# Nanobody design against a bacterial LysR substrate-binding domain-containing protein

Target sequence: MDFRTYRELALTAEPGWGIAFLKQHKYEIYHQTLYWLMDTGLHISKDELYVEQLAGCDIIFCRLHPFRLESFLRSQDIPLYKSDSESRWVLPQPILPYHYRRWRASLIMTSRIQIISAPLMVKR

Starting nanobody, numbered sequentially along the chain: QVQLQESGGGLVQPGGSLRLSCAASGRTSSIVAMSWFRQAPGKEREFVAVALLNYPSTFYADSVQGRFTVSRDDAKNTVYLQMNSLKPEDTAVYYCAIDSLRGGSVKIGYWGQGTQVTVSS

A model of the two together, with the target as the first chain:
Amino acid sequence: MDFRTYRELALTAEPGWGIAFLKQHKYEIYHQTLYWLMDTGLHISKDELYVEQLAGCDIIFCRLHPFRLESFLRSQDIPLYKSDSESRWVLPQPILPYHYRRWRASLIMTSRIQIISAPLMVKR
Amino acid sequence: QVQLQESGGGLVQPGGSLRLSCAASGRTSSIVAMSWFRQAPGKEREFVAVALLNYPSTFYADSVQGRFTVSRDDAKNTVYLQMNSLKPEDTAVYYCAIDSLRGGSVKIGYWGQGTQVTVSS
């Protein structure tokens, strides 16, 4: 994690966008955007998912090959707007803070007790 | 049904400016974003800019970042594309499009007819 992560977390928290940051040929996708993707049906494997500490806060993100995100959004008929450093799409609805926080808490708890068999990474 | 009307295209010299307009009419309540694309002869249509209508946020293609600015008049369902420091490479037909919420998803649902922008000495 580096200081650019603070900027990326702030952008991701702004309403209306899904955002994927292009880093070393993979997309890094954080927090609310990652929640939306998983809730909408994108499968994220354990080796793609990361929980790391930054200044005492848990940072949740994934690293995906661009093809995986692009194929998923195309299957949903959602346009992806690309730039060199990030790609964005328009979210259909606001991400509700309560649902995001529940997903976040569940994911962090699972990560700390390291139980893989729990279906917490599936929607609901 | 949504109708889109672009205007403001024309001929301009390199370094000049133009302002494009796109007015949406009809059933506009499902519109969540408005965008600009362009197509040069013999090339694929490419993304230029997209503006969210429910939030004050806009995203630009790298080739136009810092030179083009989107603004909006929400009361008129109209977006503008201010194009400054124009280059011959900006020559294209510019299309307005809308992203609408349909069936729980956001899709580009409607396109305008386009307006020609020509940047030439």

All structures and effects described here are computed predictions, and none has been checked by experiment.

## Step 1

Q: What does Y55R in the binder's CDR2 do?

A: Predicted affinity decreases. Y55 lies against target P15 and G16, whereas arginine reaches only P15. A flat ring probably covers this stretch of loop better than a flexible, charged chain, though contacts also shift elsewhere. The starting design remains the current lead.

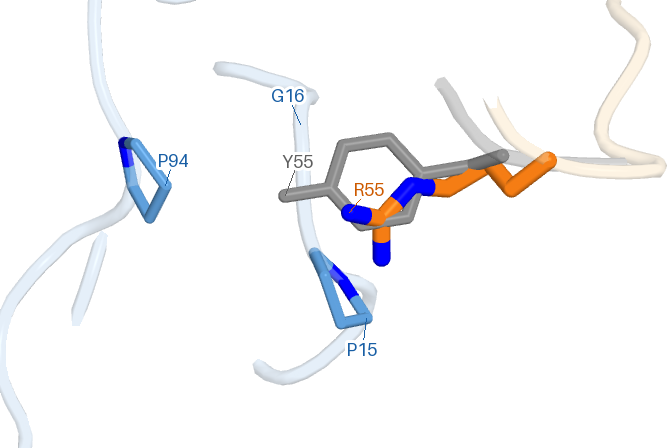
Y55R beside target P15, G16 and P94, with the old side chain gray, the new one orange and target residues blue. These views use one predicted model apiece and draw its polar contacts as dashes; some don't hold up in repeat predictions, and the text doesn't count them.

## Step 2

Q: How does L52E, in CDR2, affect the complex?

A: It is predicted to destabilize the complex greatly. L52 sits against target G16, W17 and V90, and with glutamate the model finds no reliable binding arrangement. Burying a charge on this nonpolar patch is probably costly. Leucine stays.

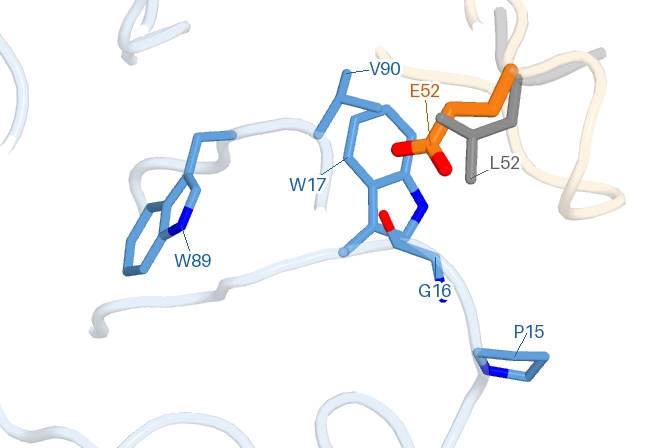
L52E overlaid on the lead's pose, near target G16, W17 and V90.

## Step 3

Q: What happens with G109R in CDR3?

A: Predicted affinity increases. G109 has no lasting contact with the target, while arginine rests against target P79 and Y81 and hydrogen-bonds to Y81. Its long chain and polar tip seem to use surface that glycine leaves free. Binder D62 also gains hydrogen bonds to target S83, but it does so in step 1 too, so these are a less likely explanation. This variant becomes the current lead.

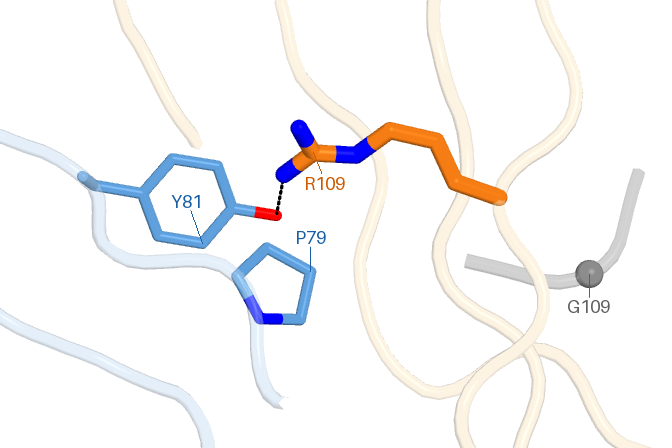
G109R with target P79 and Y81.

## Step 4

Q: What is the effect of F59Y/G104V, in CDR2 and CDR3?

A: The pair is computed to be strongly unfavorable. In the current lead, F59 nestles among target W17, Y81, E86 and R88, while G104 only grazes target P92 and Q93. The variant has no dependable pose. The added hydroxyl may crowd the site around F59, or valine may restrict the CDR3 backbone, and this step cannot separate the two. Neither is kept.

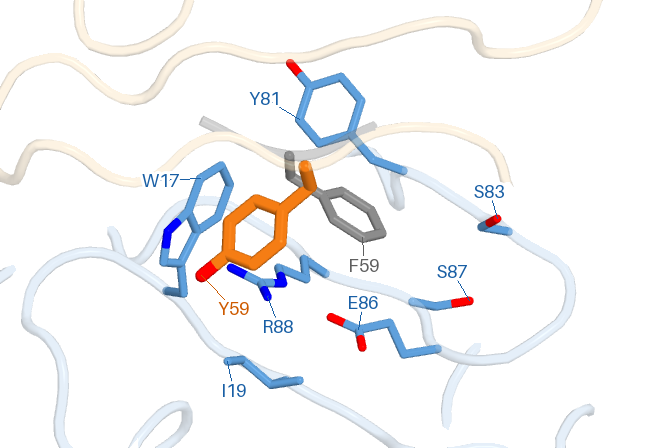
F59Y overlaid on the lead's pose, among target W17, Y81, E86 and R88.

## Step 5

Q: How does Y55R/D99E, in CDR2 and CDR3, fare?

A: Predicted affinity decreases sharply. R55 again gives up target G16. E99 keeps the hydrogen bond that D99 makes to target Y81 and adds packing against target P79, Y81 and V90, while binder D62 loses hydrogen bonds to target S83 and S85. Y55R probably contributes, given step 1, but each mutation's share is unclear. The current lead stands.

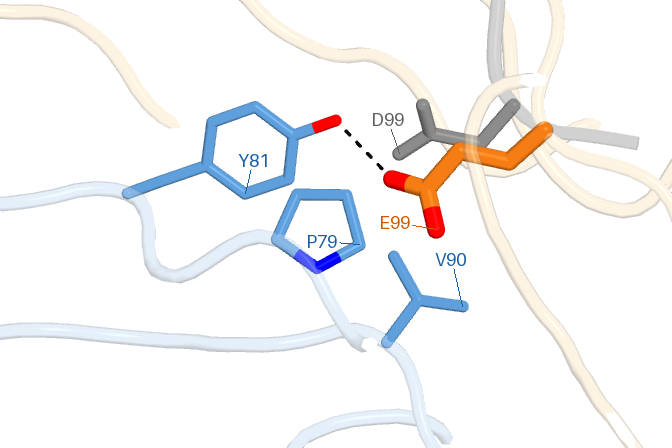
D99E with target P79, Y81 and V90.

## Step 6

Q: What does S105N/V106S do in CDR3?

A: Together they are predicted to stabilize the complex. Neither S105 nor V106 holds a consistent contact in the current lead. N105 now lies against target W36 and I78, and S106 brushes target Q76 and D77. Nearby, binder R102 gains a salt bridge to D77, and binder K107 forms a backbone-to-backbone hydrogen bond with it.

The loop appears to settle into a better fit, though neither mutation can take the credit alone. Both join G109R in the current lead.

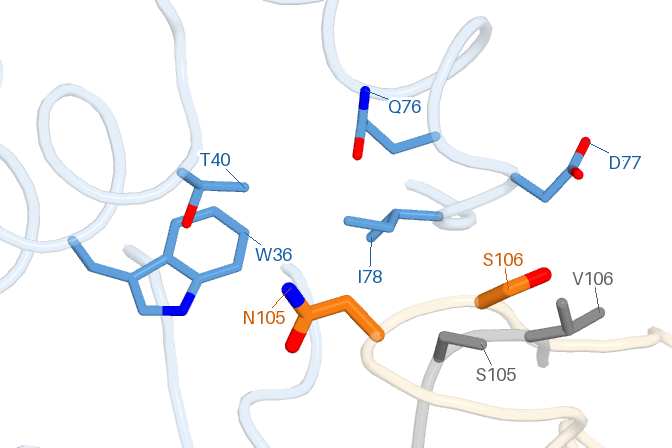
S105N/V106S near target W36, Q76, D77 and I78.

## Step 7

Q: What follows from G104R in CDR3?

A: A large decrease in predicted affinity follows. Neither glycine nor arginine touches the target consistently here, so direct contacts do not explain it. Binder D62 loses hydrogen bonds to target S83 and S85, but the link is uncertain. The loop may need glycine's backbone freedom, which would also fit step 4. G104 is retained.

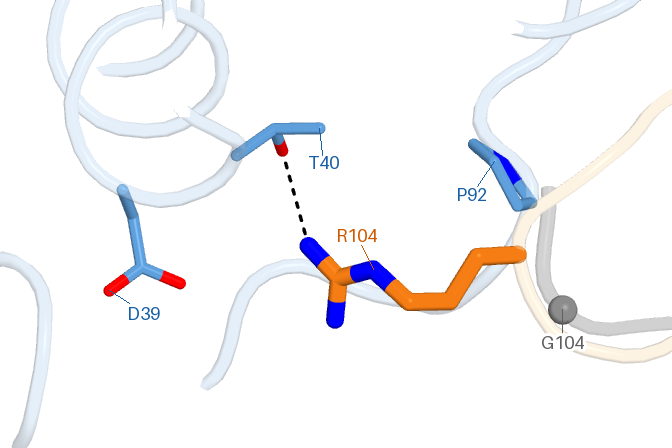
G104R with target D39, T40 and P92.

## Step 8

Q: How does the complex respond to S57N in CDR2?

A: The mutation is computed to be unfavorable. S57 both touches and hydrogen-bonds to target W17, whereas asparagine only skims target E14 and W17. Although both side chains are polar, the shorter serine seems better placed to meet the tryptophan. It stays.

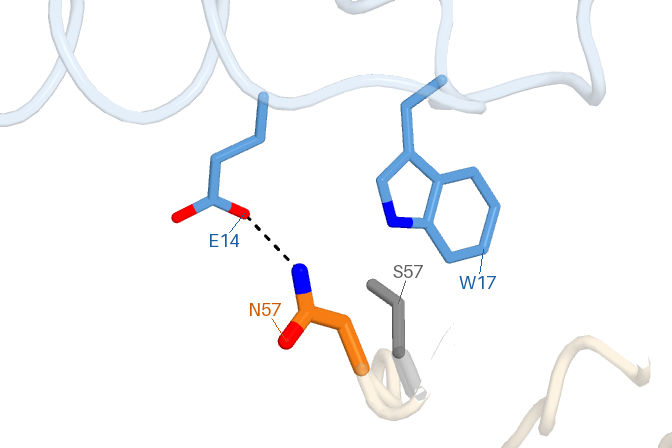
S57N beside target E14 and W17.

## Step 9

Q: What comes of S57Y/K107R, in CDR2 and CDR3?

A: Predicted affinity decreases steeply, and no convincing pose emerges. In the current lead, S57 bonds to target W17. K107 lies across target P79 and V90 and hydrogen-bonds to the backbones of target D77 and V90. Tyrosine may be too bulky beside W17, in line with step 8, and arginine's broader tip may not fit where lysine does. Either could be responsible, and both are dropped.

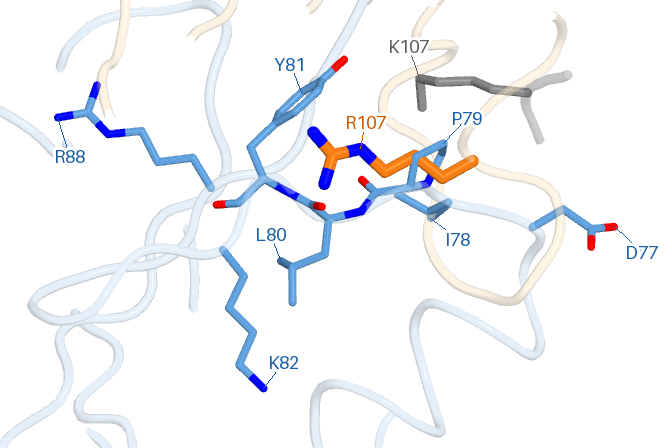
K107R overlaid on the lead's pose, near target D77, P79 and Y81.

## Step 10

Q: What does L101K in CDR3 change?

A: Predicted affinity is essentially unchanged. L101 leans on target P92, while lysine finds no regular partner, and binder K107 loses its contacts with target V90. These contacts therefore seem dispensable, or their loss is offset in some way that is not apparent. The current lead keeps L101.

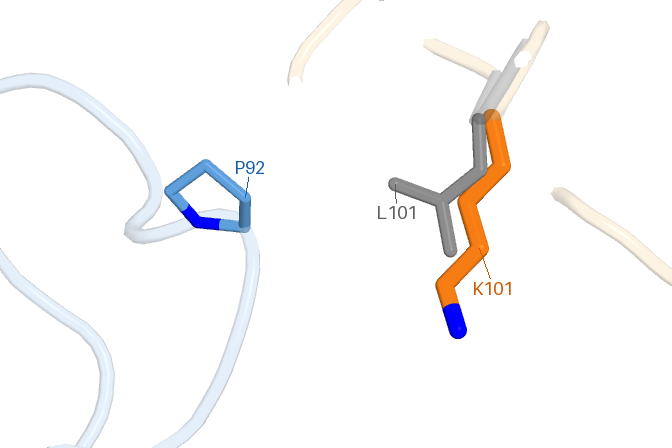
L101K beside target P92.

## Step 11

Q: What does D99E in CDR3 do on its own?

A: It is computed to be about neutral. Both acids hydrogen-bond to target Y81, and the longer glutamate trades packing on target P79 for Y81 and V90. Binder D62 loses the same hydrogen bonds as in steps 5 and 7, so that loss alone is unlikely to explain those declines. The result also points toward Y55R, or the combination, in step 5, although the lead has since changed. D99 stays.

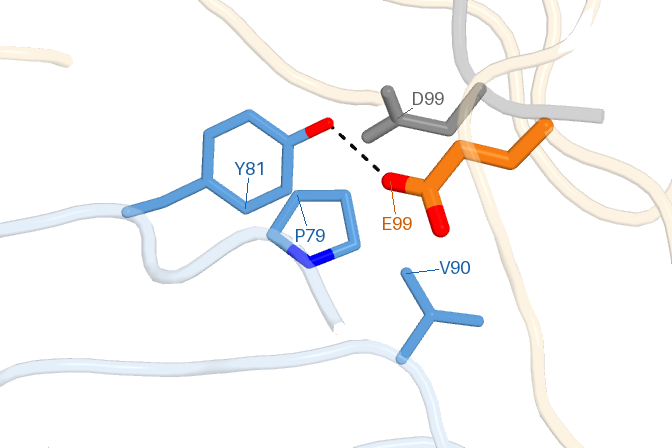
D99E near target P79, Y81 and V90.

## Step 12

Q: How does S57M/F59Q in CDR2 turn out?

A: The pair is predicted to destabilize the complex severely, leaving no trustworthy pose. Both original residues touch target W17. Methionine removes the hydroxyl of S57, and glutamine removes the ring that also meets target Y81, E86 and R88. Either loss could matter, so the current lead keeps both residues.

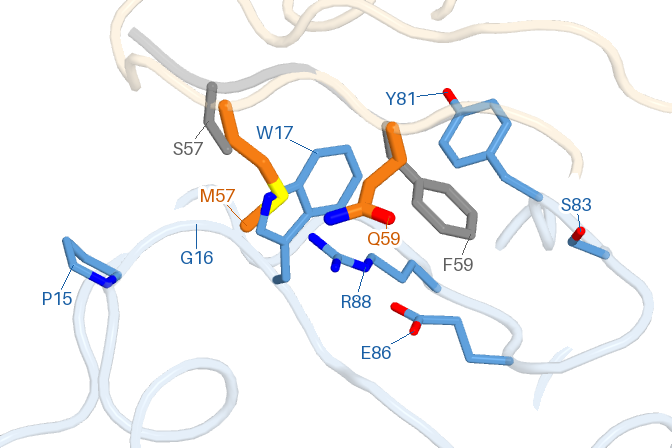
S57M/F59Q overlaid on the lead's pose, around target W17, Y81, E86 and R88.

## Step 13

Q: What happens with F59N alone, in CDR2?

A: Predicted affinity decreases greatly, and the model cannot place the binder reliably. This isolates position 59. A small polar amide probably cannot replace the broad surface that phenylalanine offers to target W17, Y81, E86 and R88. F59 stays.

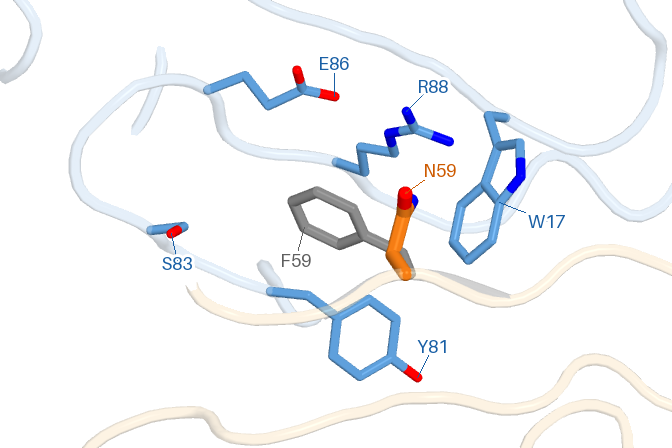
F59N overlaid on the lead's pose, among target W17, Y81, E86 and R88.

## Step 14

Q: What is the result of A33L/F59Y, in CDR1 and CDR2?

A: The combination is computed to be highly unfavorable, with no credible pose. A33 makes only glancing contact with target Y81 and V90, and leucine may not have room there. F59Y also appears in step 4, which suggests that its hydroxyl is poorly tolerated near target W17, Y81, E86 and R88, but it is never tested alone. The current lead is unchanged.

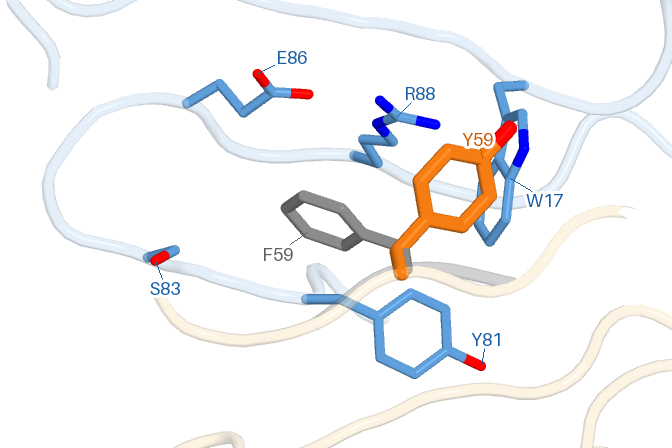
F59Y overlaid on the lead's pose, near target W17, Y81, S83, E86 and R88.

## Step 15

Q: What effect does R102G have in CDR3?

A: It is predicted to destabilize the complex substantially. Glycine cannot make the salt bridge from R102 to target D77, and binder K107 also loses its backbone bond to D77 and its packing on target V90. The charge pair probably helps hold the loop against the target, and glycine may loosen the loop further. R102 is kept.

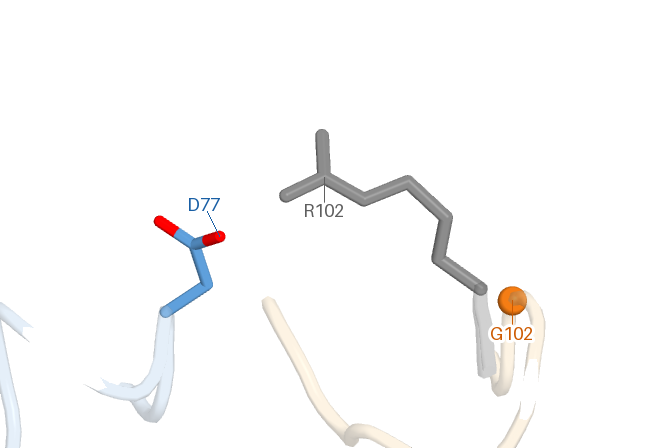
R102G beside target D77.

## What the predictions favor

The best design overall is the lead from step 6, carrying S105N/V106S/G109R. It has a confidently modelled interface and higher predicted affinity than the start.

Final sequence: QVQLQESGGGLVQPGGSLRLSCAASGRTSSIVAMSWFRQAPGKEREFVAVALLNYPSTFYADSVQGRFTVSRDDAKNTVYLQMNSLKPEDTAVYYCAIDSLRGGNSKIRYWGQGTQVTVSS

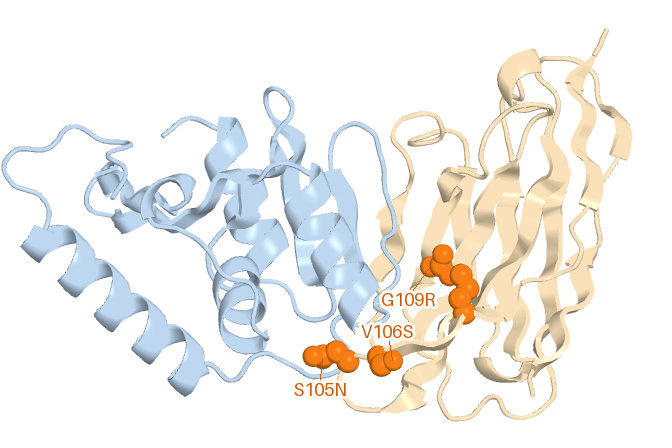
The final complex, with the target pale blue, the binder pale orange and side chains that differ from the start shown as orange spheres.

Around target P15, G16 and W17, the predictions favor keeping CDR2 as it is: nonpolar L52, aromatic Y55, small hydrogen-bonding S57 and the phenyl ring of F59. Target Y81 is another hub, met by binder F37, F47, V50 and F59 and hydrogen-bonded by an acid at 99, either aspartate or glutamate. Of these, F37, F47 and V50 are never varied.

In CDR3, the predictions favor a positive R102 opposite target D77, the N105/S106 pair near target W36 and I78, and glycine at 104. Arginine at 109 is also favored, although the final model retains only its packing on target P79. Position 101 accepts leucine or lysine.

The changes computed to be unfavorable, and best avoided, are a charge at 52 or 55, a larger residue at 57, loss of the ring at 59, loss of the arginine at 102 and bulk at 104. F59Y, A33L and K107R also warrant caution, though they appear only in paired mutations.